Target, a MEKHLA domain-containing protein from the Terrabacteria group: MIIKLYLLDKIKPKITEISFMIPPVPDTNNQFYLGHINLLRQSYERLIGKTFGPKDLTGLSLAQAIYKAPYVVVSHSTEPDPVFNYANLTAQKLFEFPWAEFCQLPSRQSAEVPNQMERQQLLDTVTRKGFIENYQGIRIAKSGRRFWIKNVTVWNLYDTDGIYQGQGAIYSHWETIG

Starting binder, a 67-residue minibinder: MKLLRKKVYKLLKRVFEELRGEEVSEDEMKELFDYFMDVLKKNGVSEEDLEYFEKLWDKFYEEYLKQ

Predicted starting complex, target first:
Amino acid sequence: MIIKLYLLDKIKPKITEISFMIPPVPDTNNQFYLGHINLLRQSYERLIGKTFGPKDLTGLSLAQAIYKAPYVVVSHSTEPDPVFNYANLTAQKLFEFPWAEFCQLPSRQSAEVPNQMERQQLLDTVTRKGFIENYQGIRIAKSGRRFWIKNVTVWNLYDTDGIYQGQGAIYSHWETIG
Amino acid sequence: MKLLRKKVYKLLKRVFEELRGEEVSEDEMKELFDYFMDVLKKNGVSEEDLEYFEKLWDKFYEEYLKQ
């Protein structure tokens, strides 16, 4: 028999489950997703032989700098229709998606529809080769605004056991179309 | 349809199914609503989706009131 006085205590935890549906915005409480930033950096350096992000930063300082960087950093996971799992502030502004929406967005939906087969072919190549530099393409913001991204680096993410974890992308050049 | 909207819909359906048949005061319902909106806000839900979820809650509450 449930006493009525405990009804709110029973229901509120179910509402709290929303927090597991929405990854929290990067902030000090989650170290700006430092574990994920380390994955991005480790994989980038292993595959490309260059330093990801500011060379003199590590730890929380690095994670915060990447989140606030004036360039775009995004990544997606391993599902067959992968969804973004990281987007820094510049990406959120450029694509017009706040964090919660970005982390629910299939990566294919941010690309121009006529180029989806070409994008898939490039992603297949990155999966086989591990990375590509100097990629370019057309992307689509939430509003429908189209823009070129240029000099893009895309690389595969591998954990310390060598298990594929998804793909990251970094770029600092874009041009609005029209 | 956005993935979050589908997930929150299913969660609210479960919540209001548990509230069905319970005598929930207006003050208690407001406390649950405020908590629901606070959790969404703390998790960075856009203003557009907050408005959507507020209307969704109202629909479930209207159905609750008809029982």

The site centers on a target helix bearing hydrophobic L7, I11, I15, I18 and M21 among charged K10, K14 and E17. Target K4 lies at one end, and E101 and Q104 lie beyond the other. The binder lays its first two helices along this surface, with its third beginning near target E101. All structures and binding effects here are computed, not measured.

Trial 1 makes the replacements E48→R and D49→N in the binder's third helix. Both acids sit near target E101, and E48 forms a salt bridge with target K142. The pair is expected to enhance affinity and becomes the parent sequence, the best so far, on which further replacements are made. R48 hydrogen-bonds to target Q109, while N49 and the binder's G44 backbone bond to target Q104. Relief of charge repulsion probably helps, though neither replacement is isolated.

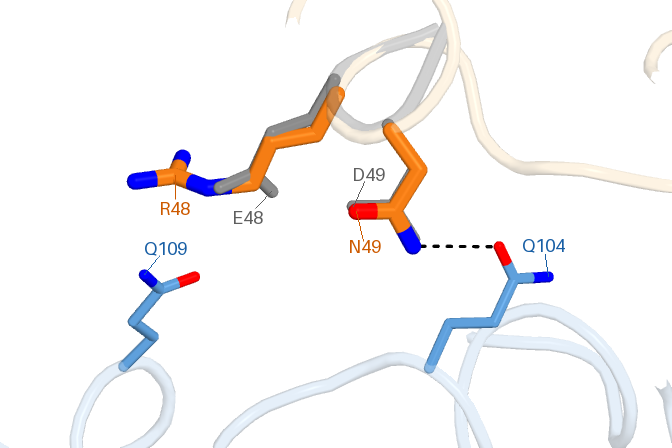
E48→R and D49→N by target Q104 and Q109, with old side chains gray, new ones orange and target residues blue. The close-ups each come from a single predicted structure, whose polar contacts are dashed; a bond that most other predictions lack is treated as absent in the text.

Trial 2 combines E23→G, at a loop residue grazing target K4, with N49→E, at the partner of target Q104. Affinity is expected to fall sharply. The variant cannot be placed reliably; renewed repulsion from target E101 or a looser loop could be responsible.

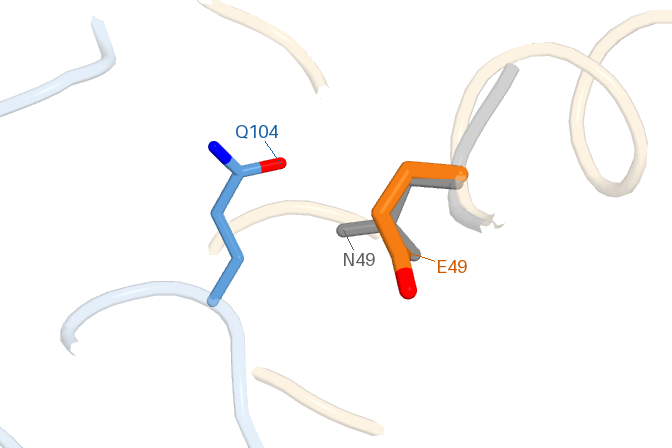
N49→E beside target Q104.

Trial 3 tries L19→I in the first helix, where leucine rests against target L7 and I11. This is expected to reduce affinity greatly, and the binding geometry becomes uncertain. Isoleucine branches closer to the backbone, which may suit neither helix nor interface.

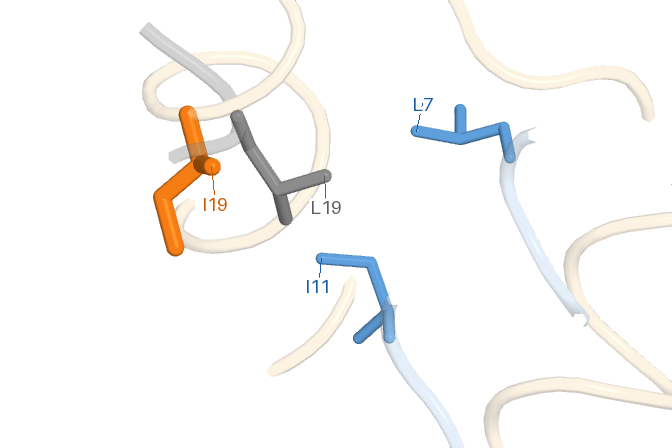
L19→I beside target L7 and I11.

Trial 4 pairs L3→V with E31→I. Binder L3 touches target E79 and V83, while E31, in the second helix, contacts target L8 and forms a salt bridge with K12. Expected affinity is essentially unchanged, and the parent sequence stays. V3 only brushes target E79, and I31 meets I3 and L8, so new hydrophobic contact may offset the losses.

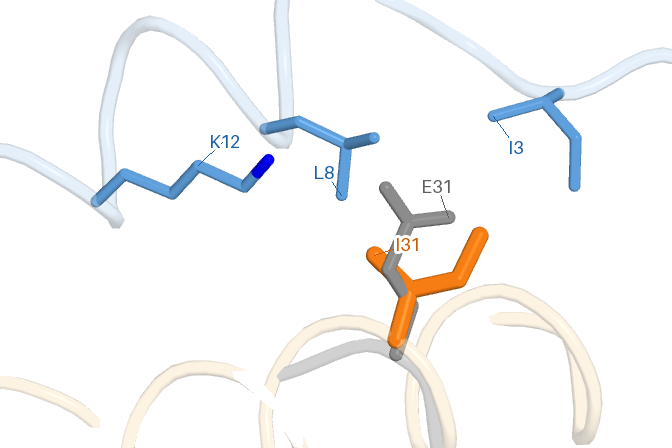
E31→I with target I3, L8 and K12.

Trial 5 makes Y35→I in the second helix, where tyrosine lies against target K12 and I15 and hydrogen-bonds to T16. The replacement is expected to enhance affinity and is carried forward. I35 keeps only the I15 contact, while binder L11 and V15 now reach target K14. A compact side chain may let the helices settle better.

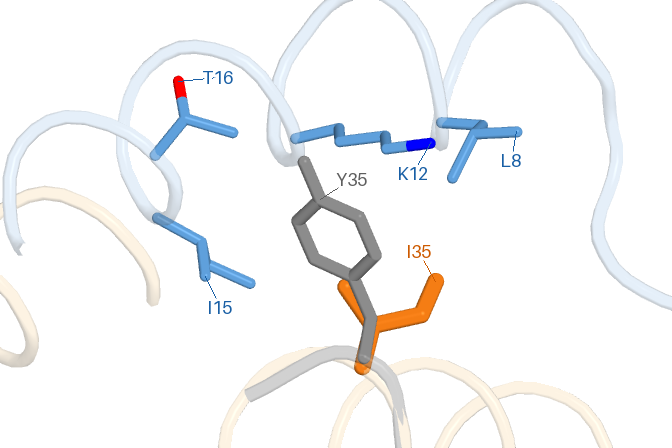
Y35→I with target L8, K12, I15 and T16.

Trial 6 introduces K2→R, at a residue skimming target V83, and K7→Y, at a first-helix residue against target M21. A large reduction in affinity is expected. R2 has no lasting contact, and Y7 keeps M21 while bonding to the target E17 backbone. Binder L4 and L11 lose M21, suggesting that the ring displaces them, although R2 may contribute.

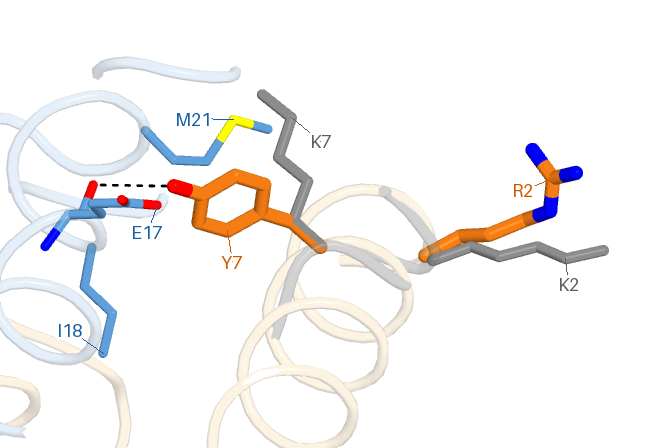
K7→Y and K2→R, with target E17, I18 and M21.

Trial 7 tests E22→K and E28→D. Loop residue E22 touches target L7, hydrogen-bonds to Y6 and pairs with K10; second-helix E28 touches target I2 and I3 and binds K4 by both charge and backbone. Together they are expected to reduce affinity. K22 lies against target I3 and Y6 without the polar bonds, and D28 keeps its salt bridge but loses the backbone bond. Either loss could matter.

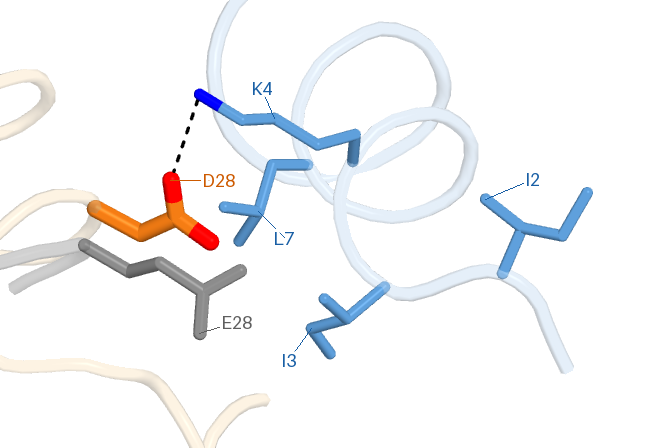
E28→D with target I2, I3, K4 and L7.

Trial 8 changes the same glutamate by E22→N, along with I35→F at the contact with target I15. Lower affinity is expected. N22 retains only target L7, while F35 spreads over K12, I15 and T16. The missing salt bridge or the return of a bulky ring may explain the decline.

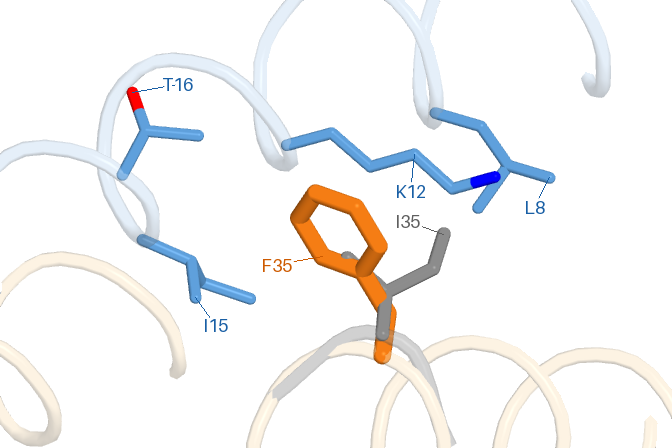
I35→F with target L8, K12, I15 and T16.

Trial 9 joins K2→D, at the fringe of target V83, with Y52→F, at a third-helix position lacking steady target contact. The pair is expected to enhance affinity, and both enter the parent sequence. D2 sits more firmly against target V83, while F52 stays off the interface. These contacts do little to explain the gain.

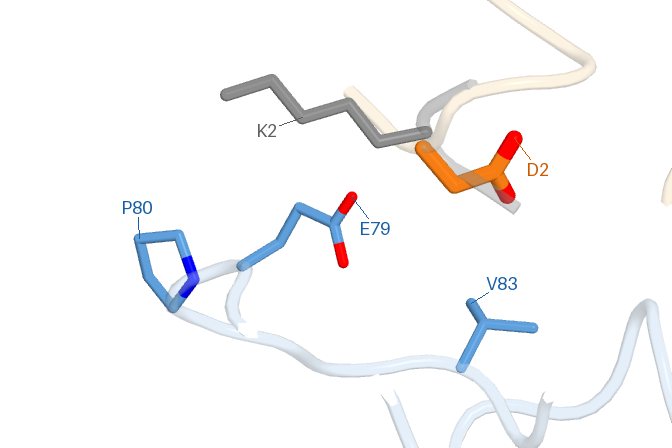
K2→D near target E79, P80 and V83.

Trial 10 makes G44→A in the loop before the third helix, whose backbone here bonds to target Q104. The added methyl group is expected to reduce affinity severely. No dependable complex emerges, perhaps because the turn needs a conformation or a tight clearance that favors glycine.

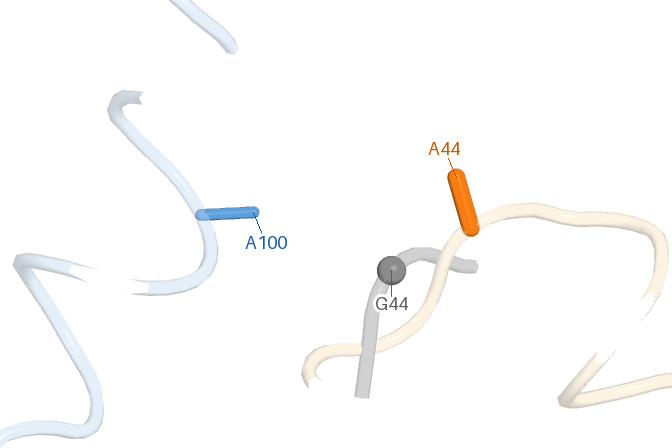
G44→A near target A100.

Trial 11 tries W57→F at a third-helix residue that does not steadily touch the target. Expected affinity drops steeply, and the binder's placement is unresolved. Interface contacts offer no explanation; tryptophan may support the binder's own fold.

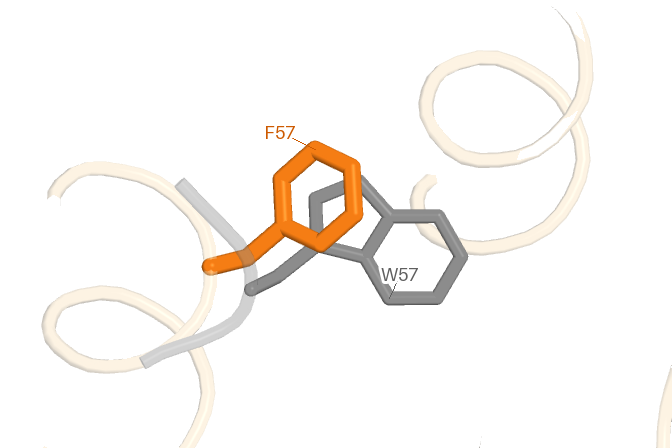
W57→F, with no target residue near enough to show.

Trial 12 shortens the side chain facing target I15 through I35→V. This is expected to reduce affinity. V35 touches target K12 and I15, but binder V15 loses target K14 and binder E22 loses its bond to target Y6. Isoleucine seems to fit between an undersized valine and an oversized tyrosine.

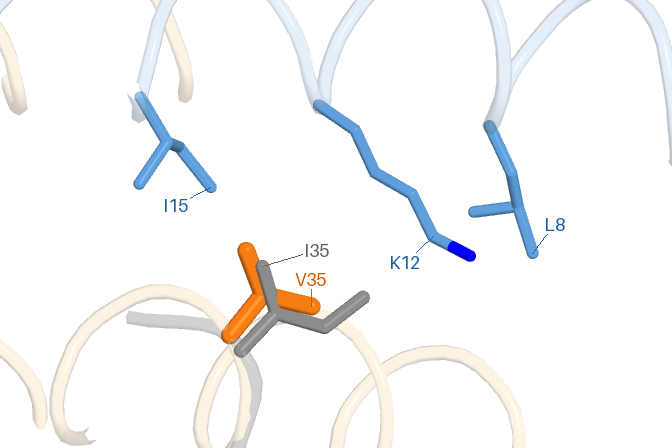
I35→V with target L8, K12 and I15.

Trial 13 combines D27→E, off the interface in the second helix, with G44→A at the backbone link to target Q104. Much weaker affinity is expected, with no trustworthy binding arrangement. Alanine alone does the same, so little is learned about E27.

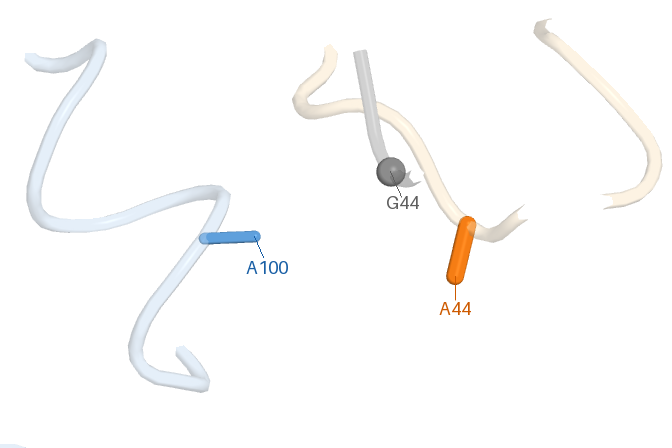
G44→A close to target A100.

Trial 14 accompanies G44→A, again at the target Q104 link, with L65→K at a third-helix residue clear of the target. These are expected to reduce affinity heavily. The docking is indeterminate, and alanine probably suffices to explain it.

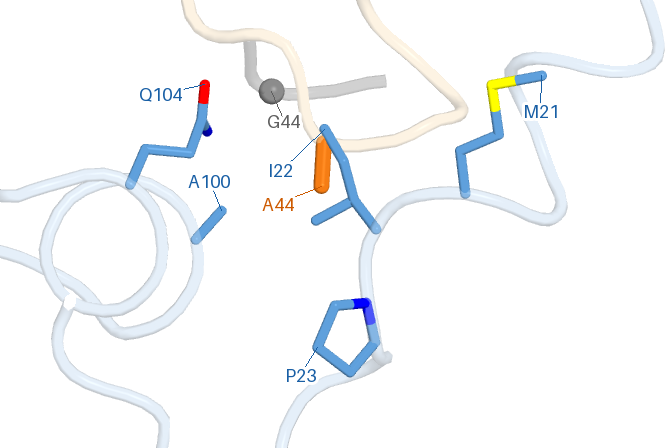
G44→A with target M21, I22, P23, A100 and Q104.

Trial 15 makes R48→D, where arginine leans on target P106 near the like-charged R108. The reversal is expected to reduce affinity substantially. D48 gains a salt bridge with target K142 but sits near E101, as the starting glutamate does, and binder contacts elsewhere shift. The K142 pairing apparently cannot compensate for an acid here.

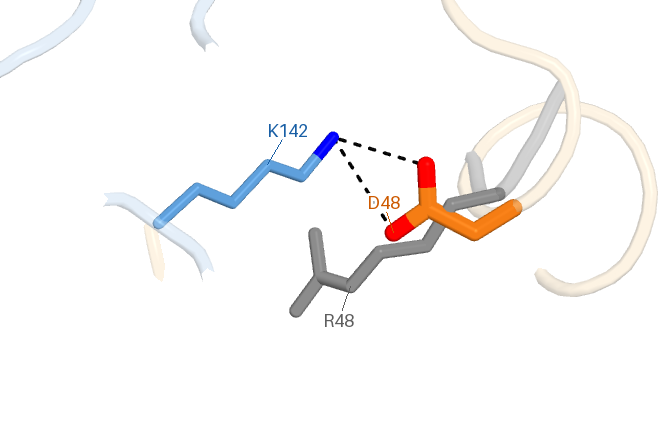
R48→D with target K142.

Trial 16 brings together G44→A, at the bond to target Q104, and W57→F, away from the interface. Affinity is expected to suffer greatly. The complex remains ill-defined, as with each replacement alone.

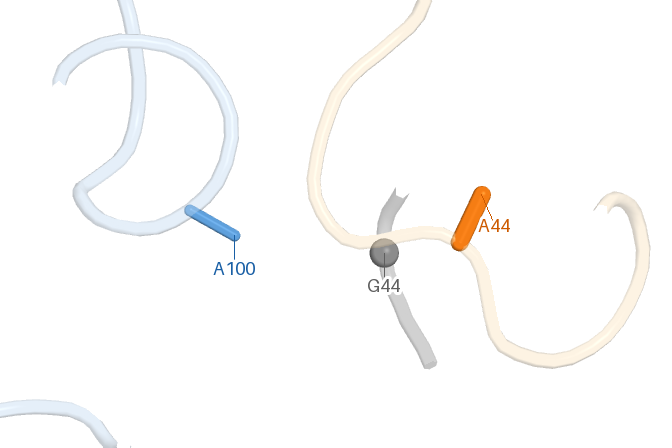
G44→A in the vicinity of target A100.

Trial 17 tests L4→N and E31→D. First-helix L4 nestles against target M21, I22 and Q104, while E31 now touches target I2 and I3 and bonds to the I3 backbone. A major loss of affinity is expected, and no clear binding mode is found. Asparagine may suit the hydrophobic patch poorly, or aspartate may be too short.

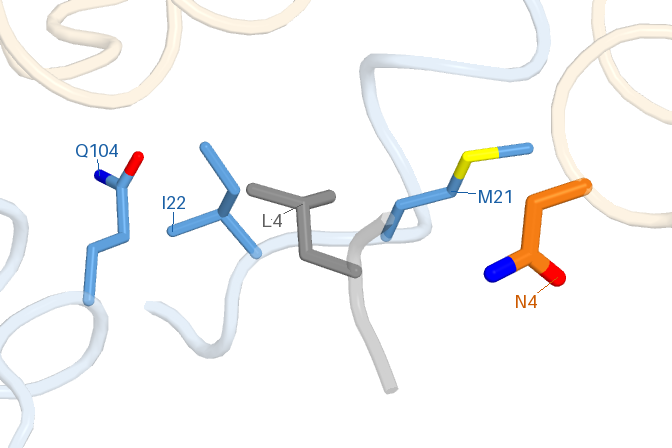
L4→N with target M21, I22 and Q104.

Trial 18 makes L11→Q and E18→R in the first helix. Leucine contacts target K14, I18 and M21; glutamate lies along target K10 and K14, pairing with K10. The combination is expected to reduce affinity markedly. Q11 keeps those neighbors and bonds to target E17 and the K14 backbone, but R18 touches only target I11, and binder R14 loses its salt bridge with target E17. A positive charge near lysines and a polar group on a hydrophobic surface are both plausible costs.

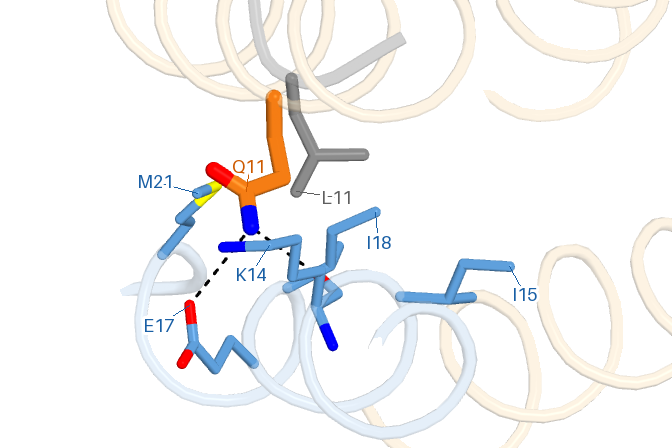
L11→Q with target K14, I15, E17, I18 and M21.

The best design overall comes from trial 9. It carries K2→D, Y35→I, E48→R, D49→N and Y52→F, has a confidently modelled interface, and is expected to enhance affinity greatly over the start.

Its sequence: MDLLRKKVYKLLKRVFEELRGEEVSEDEMKELFDIFMDVLKKNGVSERNLEFFEKLWDKFYEEYLKQ

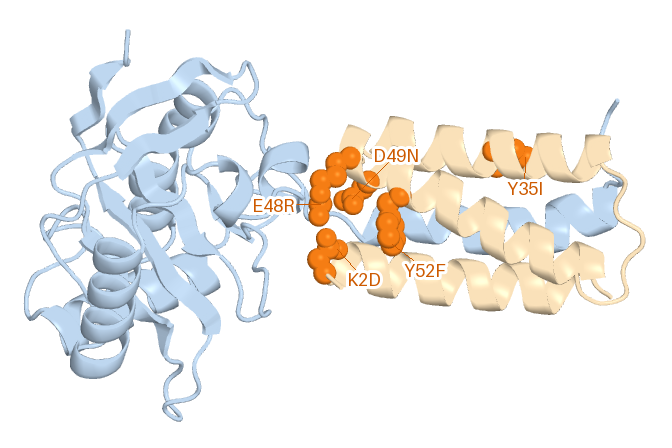
The final complex, with the target pale blue, the binder pale orange and the replaced side chains as orange spheres.

The predictions favor a binder that covers target I11, I15, I18 and M21 with hydrophobic side chains: binder L4, L11, V15, L19, L32, I35, F36, V39 and L40. Shape matters, with leucine preferred at 19 and isoleucine at 35. Around this core, the favored design pairs binder E18 and E22 with target K10, binder E28 with target K4, and binder R14 with target E17, although no trial isolates these pairings.

Near target Q104 and P106, the predictions favor binder G44, R48 and a neutral N49, and away from the interface they favor keeping W57. They argue against alanine at 44 and acids at 48 and, less certainly, against an acid at 49, tyrosine at 7 and polar side chains at 4 and 11.